The target is a cupin domain-containing protein from an unclassified Clostridioides, possibly one domain of a longer chain: MVEQIFKLSVPNNERIVKKVISHEDFSYLQIVLNKGDKLAKYLSNANTYITVVRGTLSICLGKQEIHQYNAGILLKIPINTKIDVKNLHDDVLELIVIKVPVS
The starting binder is an antibody Fv, heavy and light, numbered sequentially along each chain: VH: QVQLQQSGPELVRPGVSVKISCKGSGYTFTKHDLHWVKQSHAESLEWIGVIYASVGETNYNQKFKDKATMTVDISSSTAYLELARLTSEDSAIYYCARDHEDYSPFDYWGQGTLVTVSS VL: DIVMTQTPKFLLVSAGDKVTITCKASQSVFEFLTWYQQKPGQSPKLLIYYANIRYAGVPDRFTGSGYGTDFTFTISTVQAEDLAVYFCQQELITPYTFGGGTKVEIK

The two are predicted to dock like this:
């Protein structure tokens, strides 16, 4: 088959941090956070694209104040940006994160 | 200098509640998430939960959801942990700890508050 | 919940010995693994974060390594003041979970 198939996890109220594709050219992650969950803070070393699939993303980028983005929003975040992600809302937060290394 | 100062030891009887304080100083209180950790034995650390000081939202370890209540008073830079209906299993040292502004690890811990539940 | 299994539980060593402690996660935590030191009567202190980055002021005899599920903490030449309990903790996602601790004693 010419296509290569990858499966996302079906959210079922369980937290998910899954690297669906791990490749030298890019990474593709599925993330599911329940109310009040947070991810590790980190300094991005790759151009990062975050799609909000469901729920509301609460995010601090660099020295900015926290901002909130609803489902249907795609963020592009340059390298060397602090990324701090939380779910501060009742609904489950689902994100697709693509990381594209600089080189 | 950054300091987390906790309230003193508690010796209490079963069935009562206790409220532990944790006062932050030397930093901007709302820029850090505040965590509570239980130490029952020298080799047993358990995460109780986190409170997001800027918004007041909480996330509890499911084990402690019906035991612990976390609050903050931003005006005094003080966090509180209330433990309800104490039993001997609640006897422990309770720590507050903050995360780093840029990284996840707990860079500063309070000195701990010993809670002893005895008859 | 991500279960952290830390081994060994106890080490009795001589000054100058190499100490090695391992921590295994029940699922990948990527690099998001922290090591704490707790000396008798003290609060835990941050030693190493993100698997291998020493916190400011931590002597270079303390090192960490690993990625994903398998992590190692090493004291290259243990000193008397290193008597402590050492804990790993995953920090990838809440709820945060700790290893069971390793007590290091110096004979």
């Amino acid at each position: 088959m010419v296509e290569q198939i990858f499966k996302l996890s079906v959210p079922n109220n369980e937290r998910i941090v899954k690297k669906v594709i791990s490749h030298e050219d890019f990474s593709y992650l599925q993330i599911v956070l329940n109310k009040g969950d947070k991810l590790a803070k980190y300094l991005s070393n790759a151009n990062t694209y975050i799609t909000v699939v469901r729920g509301t993303l609460s995010i601090c980028l660099g020295k900015q104040e926290i901002h909130q983005y609803n489902a249907g929003i795609l963020l592009k975040i340059p390298i060397n940006t602090k990324i701090d992600v939380k779910n501060l809302h009742d609904d489950v937060l689902e994100l697709i994160v693509i990381k594209v290394p600089v080189s | 200098q950054v300091q987390l100062q906790q309230s003193g030891p508690e010796l209490v009887r079963p069935g009562v509640s206790v409220k532990i304080s944790c006062k932050g100083s030397g930093y901007t209180f709302t820029k850090h998430d505040l965590h509570w950790v239980k130490q029952s034995h020298a080799e047993s650390l358990e995460w109780i939960g986190v409170i997001y000081a800027s918004v007041g939202e909480t996330n509890y370890n499911q084990k402690f959801k019906d035991k612990a209540t976390m609050t903050v008073d931003i005006s005094s830079s003080t966090a509180y942990l209330e433990l309800a209906r104490l039993t001997s299993e609640d006897s422990a040292i309770y720590y507050c700890a903050r995360d780093h502004e840029d990284y996840s690890p707990f860079d500063y811990w309070g000195q701990g508050t010993l809670v002893t539940v005895s008859s | 919940d991500i279960v952290m299994t830390q081994t060994p539980k106890f080490l009795l060593v001589s000054a100058g010995d190499k100490v090695t402690i391992t921590c295994k996660a029940s699922q990948s935590v990527f690099e998001f693994l922290t090591w704490y030191q707790q000396k008798p009567g003290q609060s835990p202190k941050l030693l190493i974060y993100y698997a291998n980055i020493r916190y400011a002021g931590v002597p270079d005899r303390f090192t960490g390594s690993g990625y994903g599920t398998d992590f190692t903490f090493t004291i290259s030449t243990v000193q008397a003041e290193d008597l402590a309990v050492y804990f790993c903790q995953q920090e990838l996602i809440t709820p945060y979970t700790f290893g069971g601790g390793t007590k290091v004693e110096i004979k």

The site joins strand residues (V17, K19, L29, V32, L33, Y42, K82, D84, K86) to loop residues (R15, K35 to K41, L88). It is rich in lysine, with a greasy patch around V17, L33 and L39. The heavy chain brings acids to the lysines: D33 bridges K38 and K86, D99 bridges K38 and K41, and D102 bridges K82. Y52 and N59 work around G36. The light chain covers the greasy patch with F30, L92 and I93, while T94 hydrogen-bonds along the loop at R15, D37 and K38.

All structures here are models, and whether a mutation helps, hurts or does nothing is a computed judgment, not a measurement. Each design is compared with the incumbent, the best design so far.

### Design 1: heavy Y52->F + heavy D99->Y

If the binder undergoes heavy Y52->F + D99->Y, its complex with the target is predicted to form far less readily. In the incumbent, Y52 (CDR-H2) hydrogen-bonds to the backbone of G36 and lies against G36, K38, K86 and L88; D99 (CDR-H3) bridges K38 and K41. The model gives no reliable placement for the mutant, so its new contacts cannot be read. Losing D99's negative charge beside two lysines probably hurts, but the pair does not separate the two mutations. The incumbent stays.

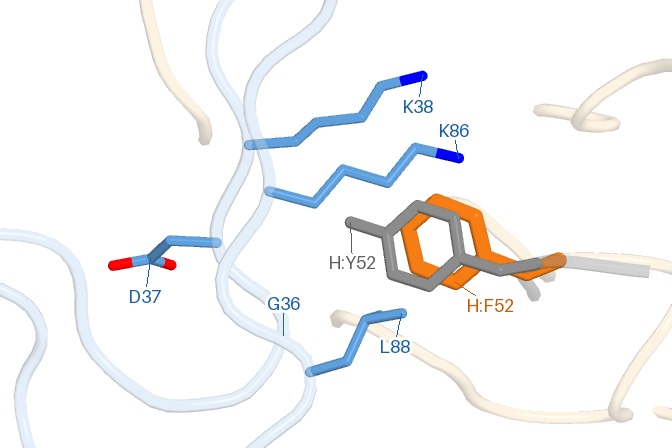
Heavy Y52->F near target G36, D37, K38, K86 and L88, with the old side chain gray, the new one orange and the target blue. Dashes in these pictures mark polar contacts in a single prediction; the text follows the consensus of the predictions, so the two can differ.

### Design 2: light L92->Y + light P95->V

If light L92->Y + P95->V is applied to the binder, predicted binding goes down sharply. Both positions are in CDR-L3. Y92 keeps L92's contact with V17 and its backbone-to-backbone hydrogen bond with A40, but V95 loses most of P95's contact with R15. Nearby, F30 and I93 both come away from V17, and Y67 drops its hydrogen bond to K19. A larger, more polar side chain at 92 may disturb the greasy patch, though P95->V could share the blame. The incumbent stays.

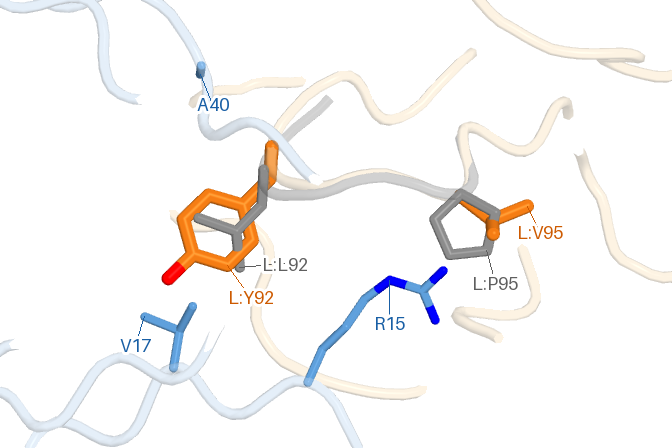
Light L92->Y and P95->V beside target R15, V17 and A40.

### Design 3: heavy D33->Y

The predicted outcome of heavy D33->Y for engagement of the target is a large loss. D33 (CDR-H1) bridges K38 and K86, and tolerates the like charge of D84 close by. The mutant cannot be placed reliably, so there are no new contacts to compare. The likely reason is charge: tyrosine is neutral and cannot replace an acid between two lysines. The incumbent stays.

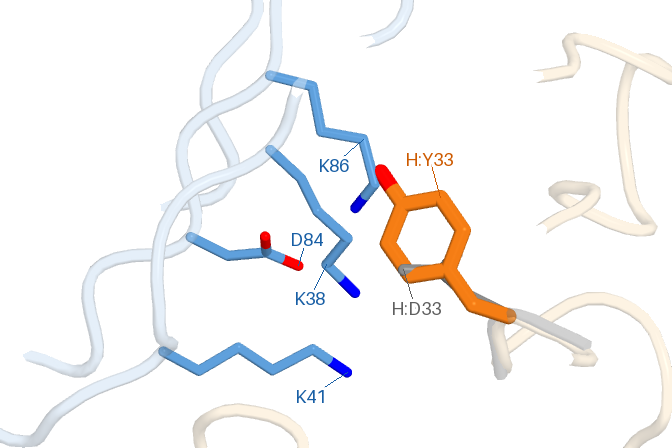
Heavy D33->Y laid onto the earlier design's pose, with target K38, K41, D84 and K86.

### Design 4: heavy E101->Q

After heavy E101->Q, the binder is predicted to bind about as before. E101 (CDR-H3) meets the target through its own backbone, which hydrogen-bonds to K41 and K82. Q101 keeps the bond to K41 and loses the one to K82. Because the listed contacts come from the backbone, the side chain's charge probably matters little here. With no predicted gain, the incumbent stays.

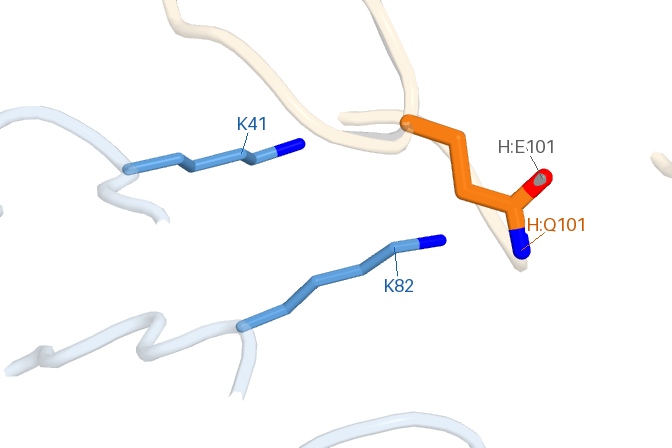
Heavy E101->Q near target K41 and K82.

### Design 5: light Y96->F

With light Y96->F, predicted binding comes out stronger than for the incumbent. Y96 (CDR-L3) only grazes K38, whereas F96 settles against it. Elsewhere, heavy N59 gives up its hydrogen bond to the backbone of G36. Without the hydroxyl the ring is less polar, which may suit contact with the carbon chain of K38. This design is carried forward as the new incumbent.

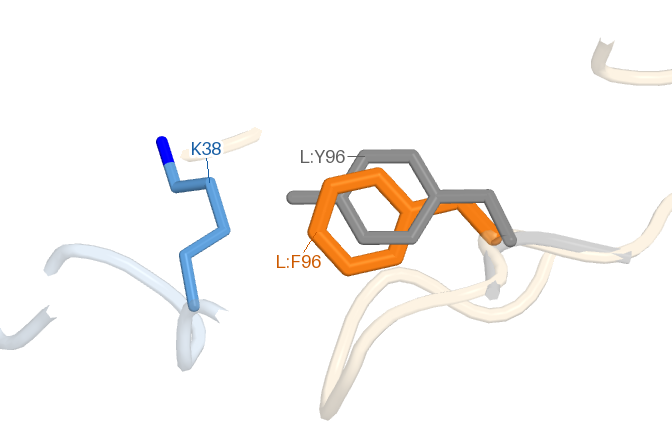
Light Y96->F against target K38.

### Design 6: heavy D33->Y + light L92->F

Against the incumbent, heavy D33->Y + light L92->F is predicted to leave a much poorer binder. In the incumbent, D33 still bridges K38 and K86, and L92 still touches V17 and pairs with A40 through the backbone. Neither new side chain can be placed with confidence. Loss of the acid at 33 again fits the result, but this pair cannot show how much L92->F adds. The incumbent stays.

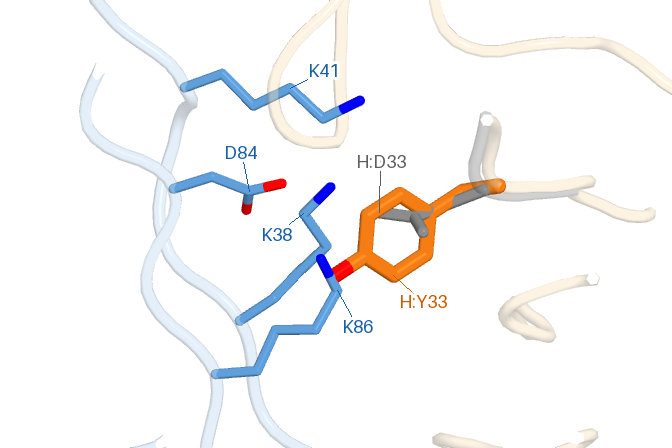
Heavy D33->Y laid onto the earlier design's pose, with target K38, K41, D84 and K86.

### Design 7: light L92->F

If the binder undergoes light L92->F, its complex with the target is expected to form less readily. F92 holds on to V17 and the backbone pairing with A40, and even adds contact with L39. However, its neighbor I93 loses V17. The larger aromatic ring probably crowds a patch that leucine and isoleucine share well. The incumbent stays.

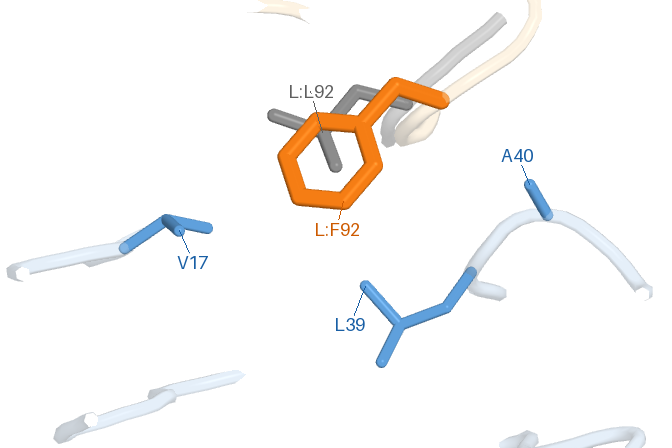
Light L92->F among target V17, L39 and A40.

### Design 8: heavy D99->N

If heavy D99->N is applied to the binder, predicted binding goes down. D99 bridges K38 and K41; N99, close to it in size but uncharged, makes only glancing contact with either lysine. That similarity in size suggests the negative charge is what the site misses. The incumbent stays.

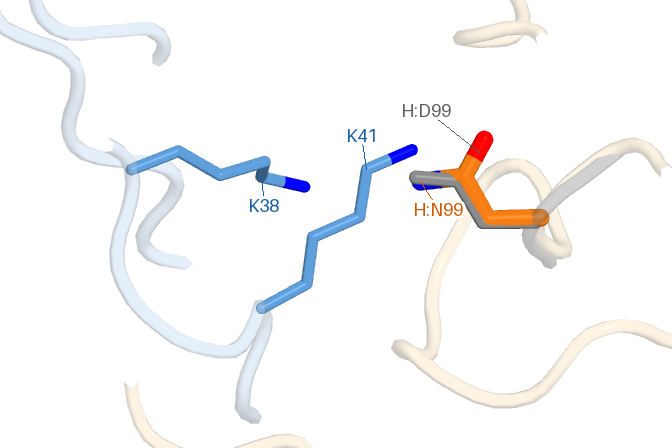
Heavy D99->N facing target K38 and K41.

### Design 9: heavy K31->R

The predicted outcome of heavy K31->R for engagement of the target is no real change. K31 (CDR-H1) sits at the edge and makes slight contact with K41. R31 does the same, and also comes near K63 and E65. The positive charge is retained and no firm contact is made or broken, which fits the flat result. The incumbent stays.

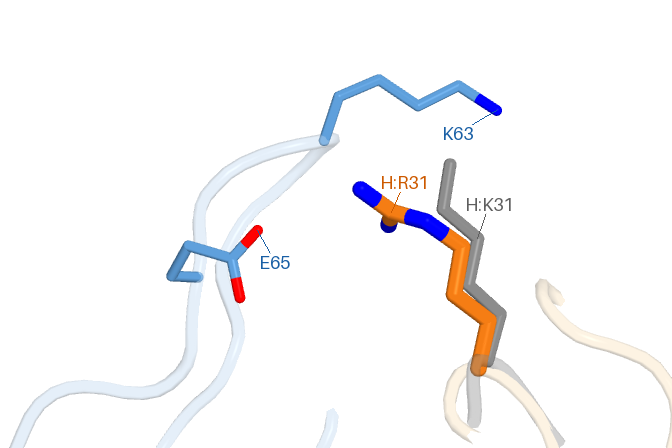
Heavy K31->R near target K63 and E65.

### Design 10: heavy N59->Y

After heavy N59->Y, the binder is predicted to bind more loosely. In the incumbent, N59 (CDR-H2) hydrogen-bonds to D37 and to the backbone of K35, and rests on G36. Y59 instead lies against K38, K86 and L88. Its neighbors shift too: D33 trades its bridges to K38 and K86 for one to K41, while Y52 trades its bond to the G36 backbone for bonds to K38 and D84. The bulkier ring probably forces this rearrangement, and the new contacts do not appear to repay it. The incumbent stays.

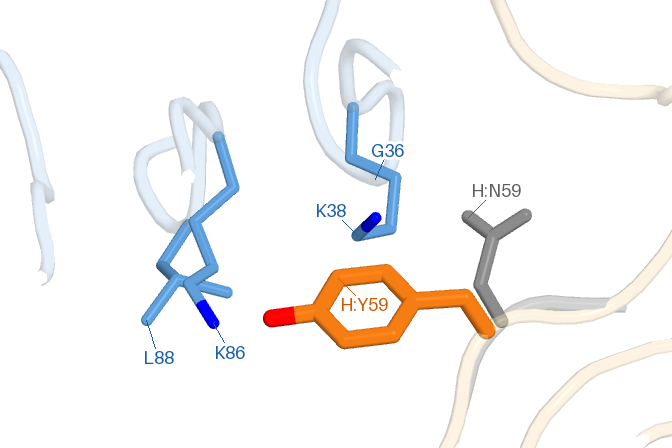
Heavy N59->Y with the old binder laid onto the new pose, near target G36, K38, K86 and L88.

### Design 11: heavy S104->W

With heavy S104->W, predicted binding comes out far weaker than for the incumbent. S104 (CDR-H3) touches A40 and hydrogen-bonds to the backbone of K41. W104 keeps no lasting contact with the target, although N59 regains a bond to the backbone of G36. Tryptophan is probably too large for the place a small serine fills. The incumbent stays.

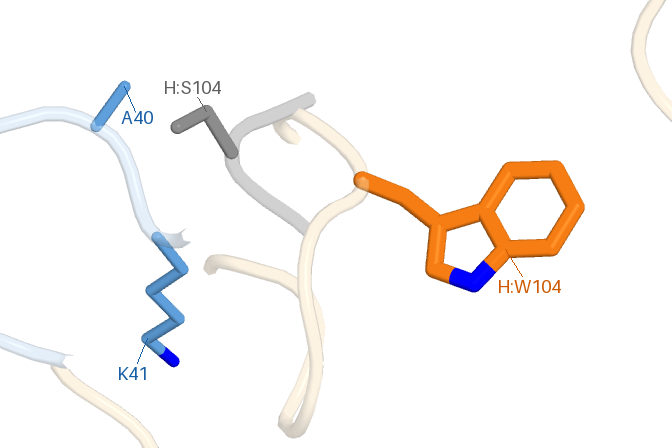
Heavy S104->W beside target A40 and K41.

### Design 12: heavy Y52->F + heavy Y103->F

Against the incumbent, heavy Y52->F + Y103->F is predicted to leave a poorer binder. F52 still covers G36, K38, K86 and L88, but has no hydroxyl to bond the backbone of G36. At 103 (CDR-H3), tyrosine and phenylalanine alike only brush K41. The lost hydrogen bond at 52 is the likelier cause, though the two mutations were not separated. The incumbent stays.

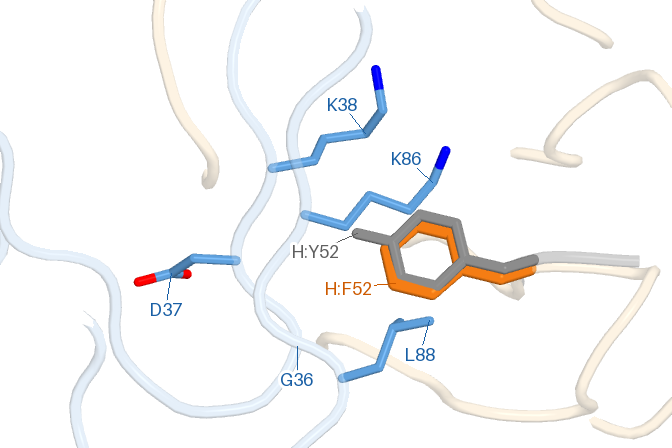
Heavy Y52->F over target G36, D37, K38, K86 and L88.

### Design 13: heavy D99->G

If the binder undergoes heavy D99->G, its complex with the target is predicted to form far less readily. G99 loses both salt bridges and leaves only a faint contact with K41. D33 also lets go of K86, while N59 gains a bond to the backbone of G36. Glycine has neither charge nor side chain to offer the lysines, which probably explains the loss. The incumbent stays.

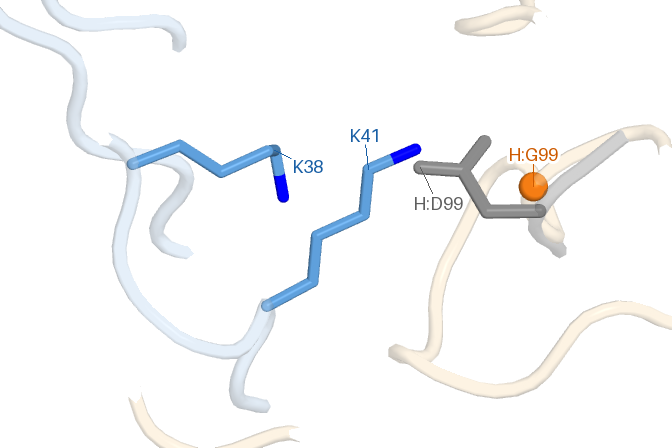
Heavy D99->G near target K38 and K41.

### Design 14: heavy E57->K + light E91->V

If heavy E57->K + light E91->V is applied to the binder, predicted binding goes up. E57 (CDR-H2) rests on L88; K57 keeps that contact and adds a hydrogen bond to the backbone of L88. At 91 (CDR-L3), both the old and new side chains hardly meet A40. S104 loses its contact with A40. The new bond from K57 is the most visible gain, but E91->V was not tested apart from it. This design becomes the incumbent.

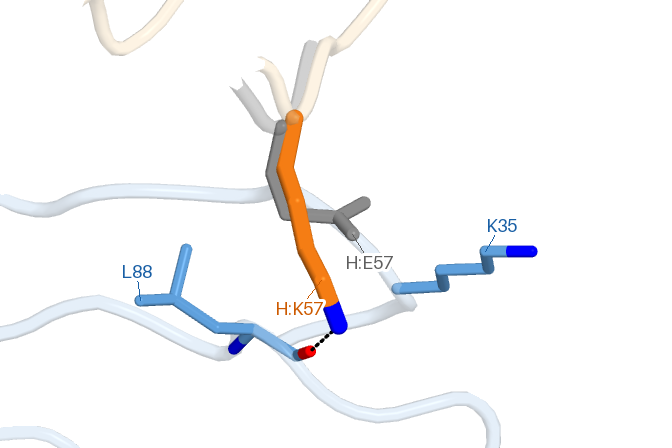
Heavy E57->K near target K35 and L88.

### Design 15: light T94->Y

The predicted outcome of light T94->Y for engagement of the target is a large loss. T94 (CDR-L3) hydrogen-bonds to D37 and to the backbone of K38, and its own backbone bonds to R15 and K38. Y94 keeps the R15 bond and spreads over G36, D37 and K38, but loses the others. I93 leaves V17 and L39, and Y52 leaves K38; N59 gains a bond to the backbone of G36. Tyrosine's bulk probably upsets this close fit. The incumbent stays.

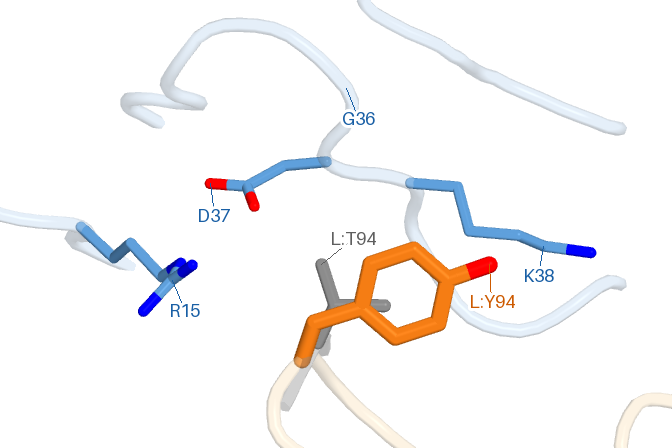
Light T94->Y against target R15, G36, D37 and K38.

### Design 16: heavy S104->A + light Y50->T

After heavy S104->A + light Y50->T, the binder is predicted to bind about as before. S104 and Y50 (CDR-L2) each hydrogen-bond to the backbone of K41, and both bonds disappear. A104 rests on A40 instead, T50 makes no lasting contact, and light Y67 gains a hydrogen bond to K19. These gains may offset the losses. The incumbent stays.

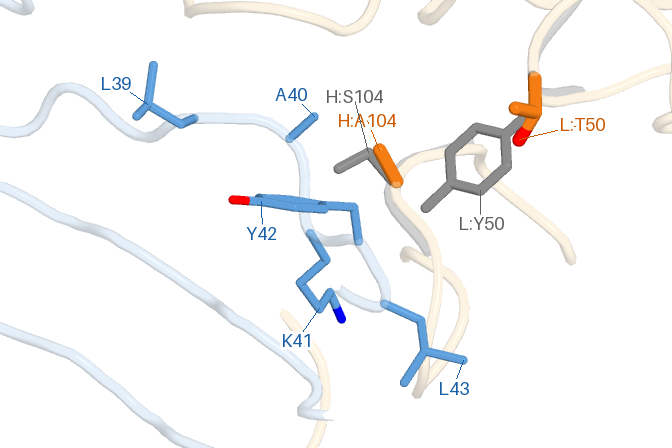
Heavy S104->A and light Y50->T near target L39, A40, K41, Y42 and L43.

### The best design

The best design overall is the one reached with design 14. It carries light Y96->F, heavy E57->K and light E91->V, and is predicted to bind better than the start: VH: QVQLQQSGPELVRPGVSVKISCKGSGYTFTKHDLHWVKQSHAESLEWIGVIYASVGKTNYNQKFKDKATMTVDISSSTAYLELARLTSEDSAIYYCARDHEDYSPFDYWGQGTLVTVSS VL: DIVMTQTPKFLLVSAGDKVTITCKASQSVFEFLTWYQQKPGQSPKLLIYYANIRYAGVPDRFTGSGYGTDFTFTISTVQAEDLAVYFCQQVLITPFTFGGGTKVEIK

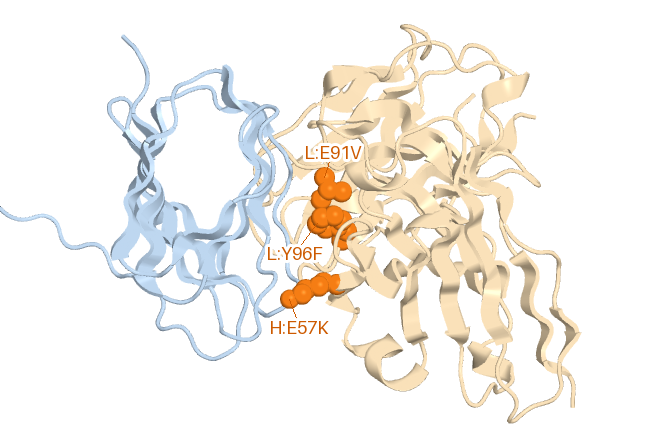
The whole final complex, target pale blue and binder pale orange, with the side chains that differ from the start as orange spheres.

### What this target wants from a binder

The predictions favor acids facing the lysines. Heavy D99 is the best-tested case: asparagine and glycine each lose ground alone, and tyrosine does so within a pair. Heavy D33 should also stay acidic, since tyrosine fares badly there both alone and in a pair.

Around the G36 loop, the predictions favor keeping heavy N59, where tyrosine costs predicted binding, and light T94, where tyrosine costs far more. Heavy Y52 probably earns its place through its hydroxyl as well as its ring, but phenylalanine was only tried there alongside other mutations.

On the greasy patch, light L92 is preferred to phenylalanine, and tyrosine did badly there in a pair. Light 96 is different: it favors phenylalanine against K38. Heavy K57 looks useful for its bond at L88, with the doubt that light E91->V came with it.

Heavy 104 should stay small: tryptophan is heavily penalized, while alanine, paired with light Y50->T, is tolerated. Heavy K31->R and E101->Q change little. Above all, the predictions favor keeping the acids that meet lysines, and not forcing bulky rings into places that small side chains already fill.